The target is a glycoside hydrolase family 5 domain-containing protein from the Terrabacteria group.

Target sequence: MKRRWTEEEAWAWYTARPWISGFNFIPSGSMTGSLWLFQEYGHKEAFRDAAREIALAAELGFNSIRMVLPFEVYRQEKEAFFRHMDEFLELLGEYDITLMPVLFGDCCVPREKYRTPRLGPQPEPVPGYFGGSPVTPFDDSTQSGESIGYSITDDPENRPVIEEYIKELASRYGQDPRILMWNVWNEAGNSGRLSRSLPMMEVVFTWLREANVMQPLTADVWGAGADNPYGWLKKPGIYAEIEEHSIALSDIITFHYYGDYTHSRQYVEFLRRFNRPLINTEWLHRPFRSLIQTHLPMWKKEGVGSYFFGFVNGKSQFNYVWEFIKKLPDIDTSLWMHDIFHEDFRPYDREEIEVIRECNRDKTLPENIGRMKRN

Starting minibinder sequence: MSEEEREWRRKVVEFMLEFFRDMLKGLRRDLERARRDPFVSPREIRLIEKDIRAVERVVREFEEELREF

Backbone model:
């Protein structure tokens, strides 16, 4: 559509489909995120791993995945990017699994630590580090707030290629039903950026609206300017200007929340005030008691879409906690933070898989969804 | 609230207060740089100024909460 959807249009879209049940996907063989799946080098092996893992997701009854698209593959190997995107969408389509692509985001390292992602052979992960590297958006210097994260969207010299990227994506996939929705910006305000991304975020939303894409657009909220996405200390609310804008731009309210059951319920109740469908696009944090056993049934009962973080553990090492939270008291690092399968597809916890199968068996949304307005 | 839960909460408040005080330093440096950059619009400067005020409020709220422990 050429404008922000109305509440009625958003609810009609949401209720025309089953409850959304998915996860954030990175192939277990990747240390470099989605670059590994999309680049020329090693693609056959990467796609084989993805195909096996997507087949597993389908068998468990998942119907969607969320994934960051690799802008640097587009910039450095554009032909490969689109060929591998089309191949991946074909794979997903075979299982009736949709994609929520993430375009940009604010989980950024400072400029002095930034290196243009290098295509080709991936490095070996450094053991013990989330993401396989000690230099991440989640190290102490990045998450302390003292250093401001760098985004390639900050550099005016990159704007022409970013515009081409967004317009080509819209031209090729803006009418493709295998794309569920566009996550335009991930965690706006993260890495101390707060409102810094707002002008470019508005521009990307404008380009997608002008291209008249058929899918809803969203920028998630995650608790910028507050006590992070676990909300222990602050009442549910919007504490940063950037998140007011994220909500105002979005057709569907997407959010990240890693808090326990009670705080998660309180945050959902707060967000219902915007009278739009809700989707939790990042959760699952066992040390914080964000748990499949308790939370997945709650998301289903509340009619909240779900994308938990991680799937098959591997080179990304999402089982390790973020570095900056190690300063918090009593963090149990013996628990896997994310992921639900070992690399060989053995469950981390068989009860999690039983809960997933039960929740995914009948994806009928609650009756009167969209009439459950709360203050 | 149990004594154990209260002590845990106090430590988390101290952690978050340090985090936001550091963020405030970063934002103030960013504002100084932005005021000198000809490619930064007046709107962008006002947004940074609003962010600073928002973080100052959060810091004050955590400082108040810490005094109750």
């Amino acid at each position: 559509m050429k404008r922000r959807w109305t509440e009625e249009e958003a609810w009609a879209w949401y209720t025309a489909r089953p409850w959304i049940s998915g996860f954030n996907f990175i192939p277990s063989g990747s240390m470099t995120g989605s670059l590994w799946l999309f680049q020329e080098y090693g693609h056959k092996e990467a796609f084989r791993d993805a195909a096996r893992e997507i087949a597993l997701a389908a068998e468990l009854g998942f119907n969607s995945i969320r994934m960051v698209l690799p802008f640097e593959v587009y910039r450095q190997e554009k032909e490969a990017f689109f060929r591998h995107m089309d191949e991946f969408l074909e794979l997903l389509g075979e299982y009736d699994i949709t994609l929520m692509p993430v375009l940009f985001g604010d989980c950024c390292v400072p400029r002095e630590k930034y290196r243009t992602p290098r295509l080709g052979p991936q490095p070996e992960p450094v053991p013990g580090y989330f993401g396989g590297s000690p230099v991440t958006p989640f190290d102490d210097s990045t998450q302390s707030g003292e250093s401001i994260g760098y985004s390639i969207t900050d550099d005016p010299e990159n704007r022409p290629v970013i515009e081409e990227y967004i317009k080509e994506l819209a031209s090729r996939y803006g009418q493709d039903p295998r794309i569920l929705m566009w996550n335009v910006w991930n965690e706006a305000g993260n890495s101390g950026r707060l409102s810094r991304s707002l002008p470019m975020m508005e521009v990307v939303f404008t380009w997608l609206r002008e291209a008249n894409v058929m899918q809803p657009l969203t920028a998630d909220v995650w608790g910028a300017g507050a006590d992070n996405p676990y909300g222990w200390l602050k009442k549910p609310g919007i504490y940063a200007e950037i998140e007011e804008h994220s909500i105002a731009l979005s057709d569907i309210i997407t959010f990240h929340y890693y808090g326990d059951y009670t705080h998660s319920r309180q945050y959902v109740e707060f967000l219902r005030r915007f009278n739009r469908p809700l989707i939790n696009t990042e959760w699952l944090h066992r040390p914080f008691r964000s748990l499949i056993q308790t939370h997945l049934p709650m998301w289903k009962k509340e009619g909240v879409g779900s994308y938990f973080f991680g799937f098959v553990n591997g080179k990304s090492q999402f089982n390790y906690v973020w570095e900056f939270i190690k300063k918090l008291p009593d963090i149990d690092t013996s628990l896997w933070m994310h992921d639900i399968f070992h690399e060989d597809f053995r469950p981390y916890d068989r009860e999690e898989i039983e809960v997933i199968r039960e929740c995914n068996r009948d994806k009928t949304l609650p009756e009167n969804i969209g009439r459950m307005k709360r203050n | 609230m149990s004594e154990e839960e209260r002590e845990w909460r106090r430590k988390v408040v101290e952690f978050m207060l340090e985090f936001f005080r550091d963020m405030l330093k970063g934002l103030r440096r960013d504002l100084e740089r932005a005021r000198r950059d000809p490619f930064v619009s007046p709107r962008e400067i006002r947004l940074i100024e609003k962010d600073i005020r928002a973080v100052e409020r959060v810091v004050r709220e955590f400082e108040e909460e810490l005094r109750e422990f």

All structures and binding effects described here, however plausible, are computed predictions rather than measurements.

The first trial makes the substitution D22N in the binder's first helix, and predicted engagement of the target intensifies. D22 rests against the target's E146, which puts two negative charges close together. Asparagine is about the same size but neutral, and it only grazes the target's G145, while the binder's G26 gains a backbone-to-backbone hydrogen bond with that glycine. Relief of charge repulsion is the likely benefit. This variant becomes the parent, the design on which further substitutions are made.

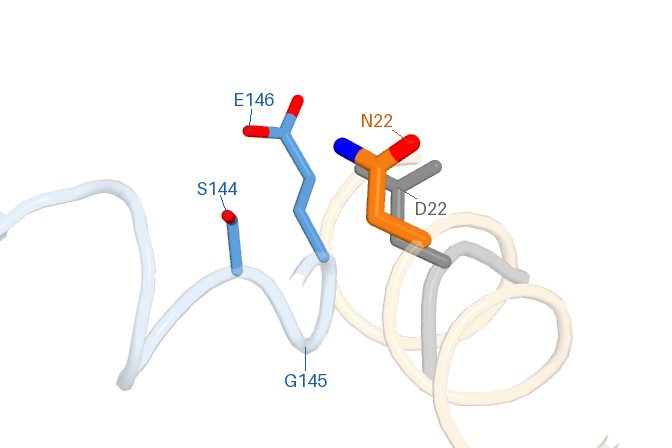
D22N beside target residues S144, G145 and E146, with the old side chain in gray, the new one in orange and the target's residues in blue. In every panel, a dashed line is a polar contact in that particular model; a bond that most other predictions lack is treated as absent in the text.

The second trial pairs F20Y with L27N, both in the first helix, and the combination is predicted to be favorable for binding. Position 20 gives up its contact with the target's I238, and the tyrosine only brushes G225, A226 and D227. Position 27 trades nonpolar packing on the target's L194 for a hydrogen bond to R196. Nearby, the binder's F19 settles against the target's G145 and N22 bonds to the backbone of S144, while the G26 backbone bond disappears. A neutral amide is a sensible partner for arginine, but neither substitution can take the credit from this trial alone. Both join D22N in the new parent.

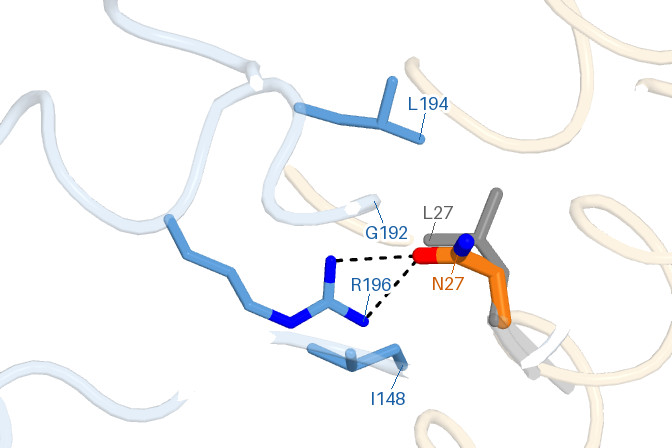
L27N with target residues I148, G192, L194 and R196.

As a variant of this parent, D51V, in the second helix, is expected to be a far weaker binder. The aspartate lies against the target's L194 and S195 and hydrogen bonds to both the backbone and the side chain of the serine. Valine keeps only the L194 contact, and its side chain can form neither bond, which probably explains much of the drop. The salt bridge from the binder's E61 to the target's K234 also goes, and new contacts with the target's I238 and E146 do not compensate. The parent keeps D51.

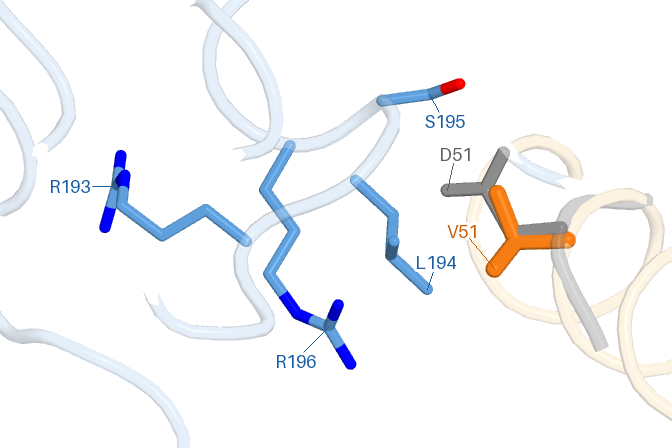
D51V next to target residues R193, L194, S195 and R196.

Back in the first helix, the model says K25S leaves binding about as strong as before. The lysine leans on the target's E146, whereas the short serine finds no lasting partner. The binder's W8 and V12 also lose touch with the target's Y230. These contacts appear to be dispensable, and the parent stays as it is.

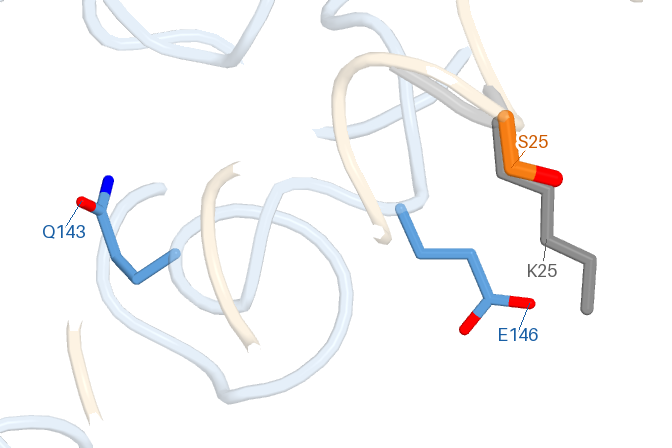
K25S near target residues Q143 and E146.

With M23H in the first helix and D51M in the second, predicted engagement of the target wanes sharply. In the parent, both positions touch the target's L194, and D51 supplies the hydrogen bonds to S195. The variant cannot be placed reliably on the target, so its contacts are unknown. Losing the aspartate is a plausible cause, given D51V, although a polar histidine beside L194 may also hurt. Neither substitution is kept.

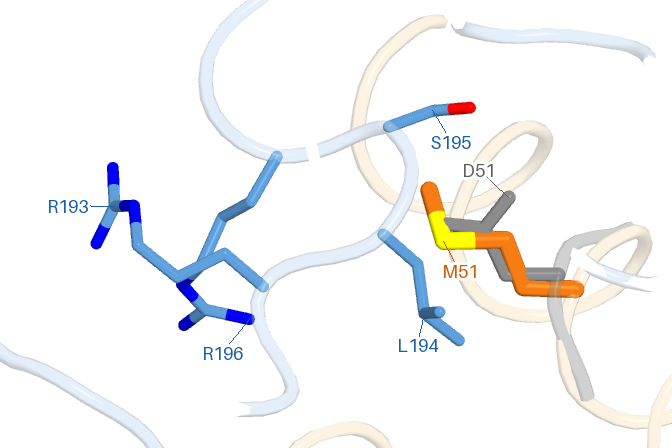
D51M with the target's R193, L194, S195 and R196.

W8F, near the start of the first helix, is modelled as neutral for binding. The tryptophan sits against the target's Y230, W232 and P329 and donates a hydrogen bond to the P329 backbone. Phenylalanine cannot make that bond, but it preserves the packing and also reaches the target's D330. The bond therefore seems to be optional. With nothing gained, W8 stays.

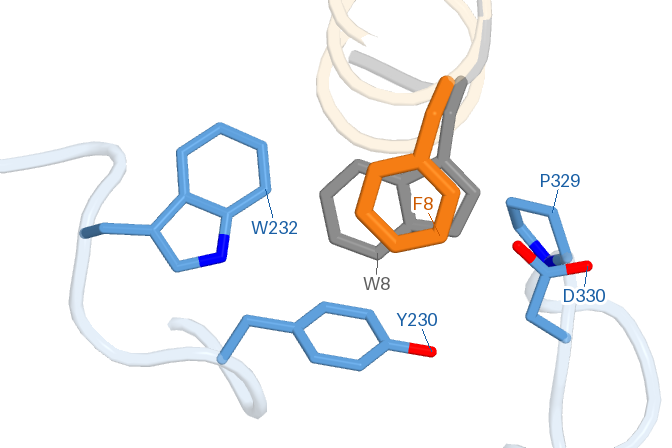
W8F among target residues Y230, W232, P329 and D330.

One turn along the helix, K11Y is predicted to give about as effective a binder as the parent. Like the lysine, the tyrosine rests on the target's P329, and it adds a hydrogen bond to the backbone of K327. The extra bond brings no evident benefit, perhaps because it only replaces bonds to water. The substitution is not carried forward.

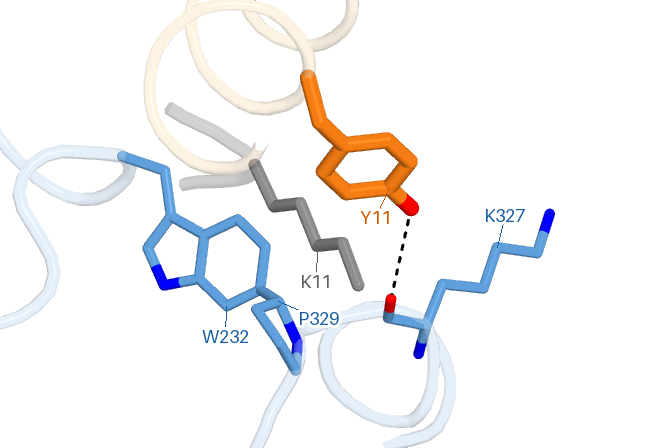
K11Y alongside target residues W232, K327 and P329.

The next trial changes two neighbors in the first helix, G26M and N27R, and the model says they weaken the interface. Where glycine only skims the target's E146 and I148, methionine presses on both and on S147. The arginine reaches the target's I148 and L194 and bonds to the backbone of G192, but it replaces the hydrogen bond to R196 with a positive charge close to that residue. The binder also loses its R29 and E61 salt bridges, to the target's E146 and K234 respectively, and K25 comes away from E146. Repulsion, added bulk or both could be responsible, and the pair is dropped.

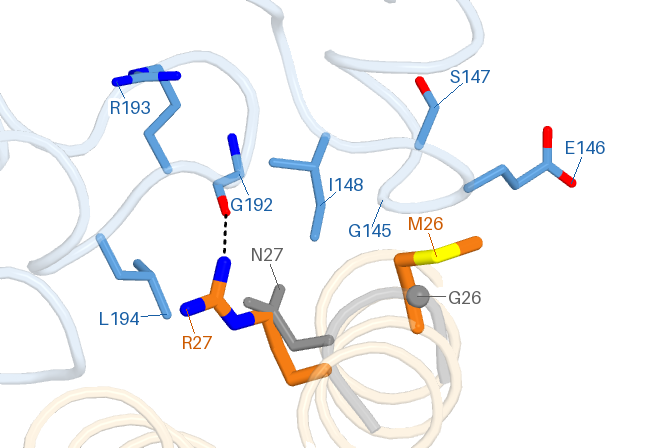
G26M and N27R with target residues including E146, S147, I148, G192 and L194.

When W8Y and F19Y are made together in the first helix, computed engagement of the target is essentially unchanged. Y8 still meets the target's W232 and P329 but lacks the backbone hydrogen bond, and both it and the binder's V12 lose the target's Y230. Y19 keeps the phenylalanine's contacts with the target's S144 and G145 and adds Q143. Both aromatic swaps seem tolerated, at least together, but neither is adopted.

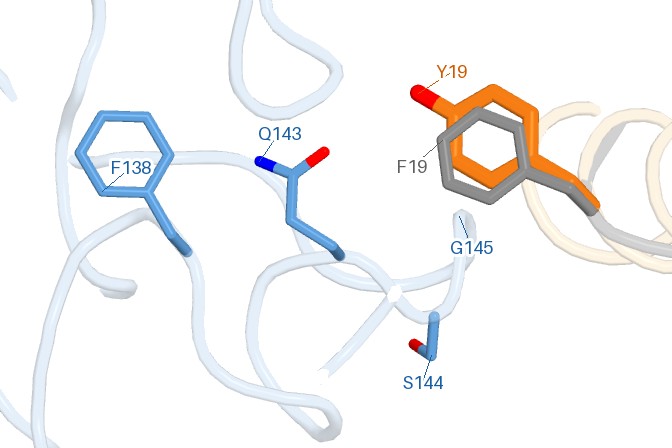
F19Y beside target residues F138, Q143, S144 and G145.

W8L is neutral for predicted binding. The smaller leucine touches only the target's P329, giving up Y230, W232 and the hydrogen bond, so an aromatic ring is apparently not required here. The salt bridge between the binder's E61 and the target's K234 vanishes too, which suggests that its loss alone did not cause the earlier declines. The parent is retained.

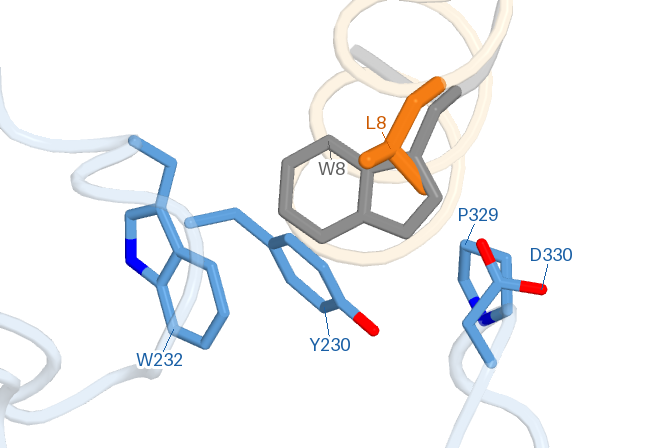
W8L with target residues Y230, W232, P329 and D330.

A variant combining W8L with I48L, in the second helix, is expected to bind about as well as the parent. L8 again contacts only the target's P329, and the binder's E61 again loses its salt bridge. L48 lies against the target's R196 just as isoleucine does. Since W8L alone behaves similarly, the change of branching at position 48 seems to matter little. Neither substitution is taken up.

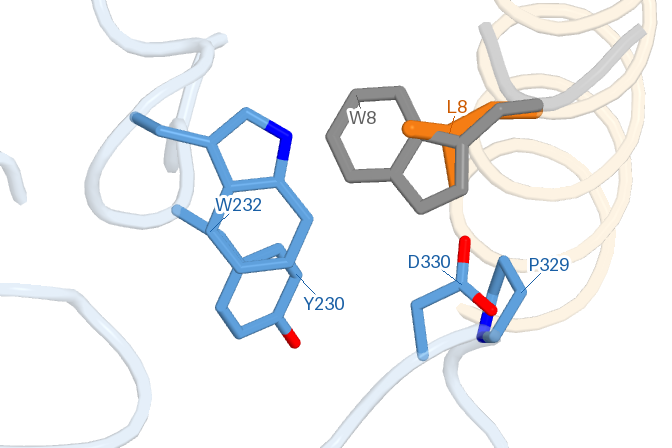
W8L, from the trial pairing it with I48L, near target residues Y230, W232, P329 and D330.

Y20F restores the starting residue at position 20, and the model says the interface keeps roughly its strength. The tyrosine's glancing contacts with the target's G225, A226 and D227 give way to firmer contact with G225. Elsewhere, the binder's R9 bonds to the backbone of the target's W232, F62 meets the target's K234, and M16 replaces W8 and V12 against the target's Y230. The hydroxyl appears unnecessary, which points to L27N as the more useful half of the second trial. The parent keeps Y20.

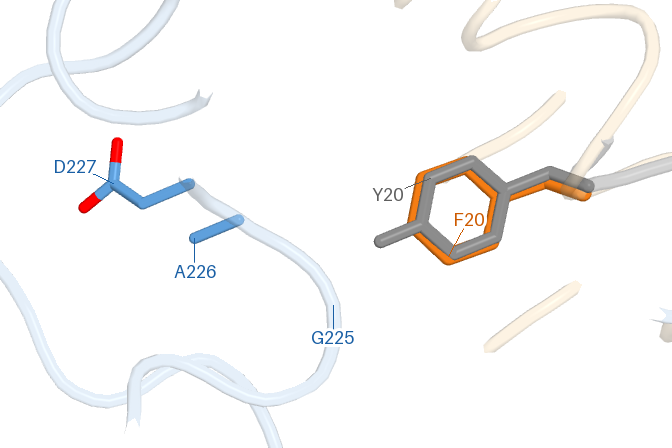
Y20F next to target residues G225, A226 and D227.

Predicted engagement of the target by the W8I variant holds about steady. Isoleucine touches the target's P329 and D330, without tryptophan's aromatic contacts or hydrogen bond. Meanwhile, the binder's Y20 bonds to the backbone of the target's D227, and F62 gains contact with the target's K234. Every residue tried at position 8 reaches P329, which may be all this position needs to do. W8 remains in place.

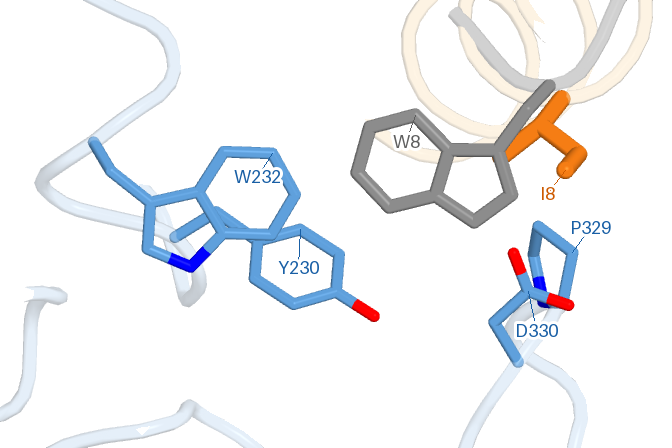
W8I among target residues Y230, W232, P329 and D330.

D30R in the first helix, together with E61Y in the second, is predicted to be unfavorable for binding. D30 forms a salt bridge with the target's R196. Arginine keeps the contact with the target's I148 and bonds to the backbone of R193, but it sets a like charge beside R196, and the binder's N27 loses its hydrogen bond there. Y61 exchanges the salt bridge to the target's K234 for a backbone hydrogen bond and packing along K234, K235 and P236. Because that bridge is lost harmlessly in other trials, the charge reversal at position 30 is the likelier cause, though it is not tested alone. Both substitutions are discarded.

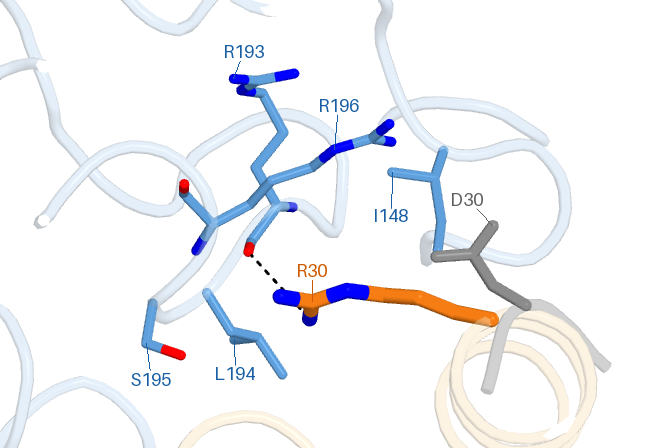
D30R with target residues I148, R193, L194, S195 and R196.

The best design overall is thus the parent from the second trial, carrying D22N, F20Y and L27N. It is predicted to bind far better than the starting design, and its interface is modelled with confidence.

Final sequence: MSEEEREWRRKVVEFMLEFYRNMLKGNRRDLERARRDPFVSPREIRLIEKDIRAVERVVREFEEELREF

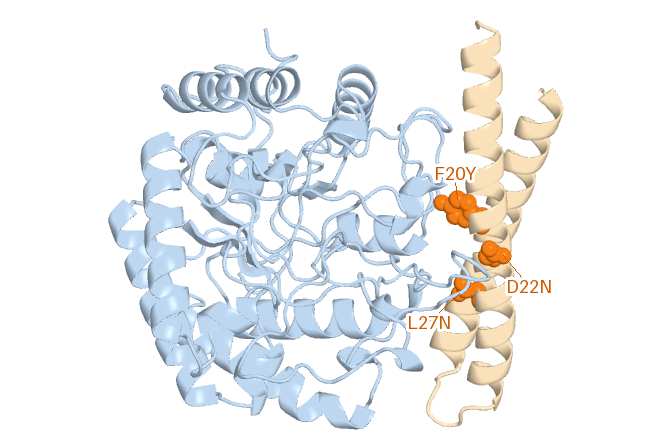
The whole final complex, with the target in pale blue, the binder in pale orange and the side chains that differ from the start as orange spheres.

The predictions favor a binder with well-matched polar groups around the target's L194, S195 and R196. The clearest preference is for aspartate at binder position 51, hydrogen bonded to S195, since both variants that replace it fare far worse. The target's R196 is best served by a neutral hydrogen bond acceptor at position 27 and a negative charge at position 30. At position 22, beside the target's E146, a neutral amide is favored over an acid.

Nonpolar packing surrounds these contacts, with the binder's M23 on the target's L194, L47 on L198 and P199, V12 on W232 and L233, and F15 on K327 and L328, although none of these is tested individually. Position 8 accepts aromatic or aliphatic side chains against the target's P329, and positions 11, 19, 20, 25 and 48 tolerate the alternatives tried. The predictions argue against a hydrophobic residue at position 51, an acid crowding E146 and arginines next to R196, even when a larger side chain offers more contact with the target.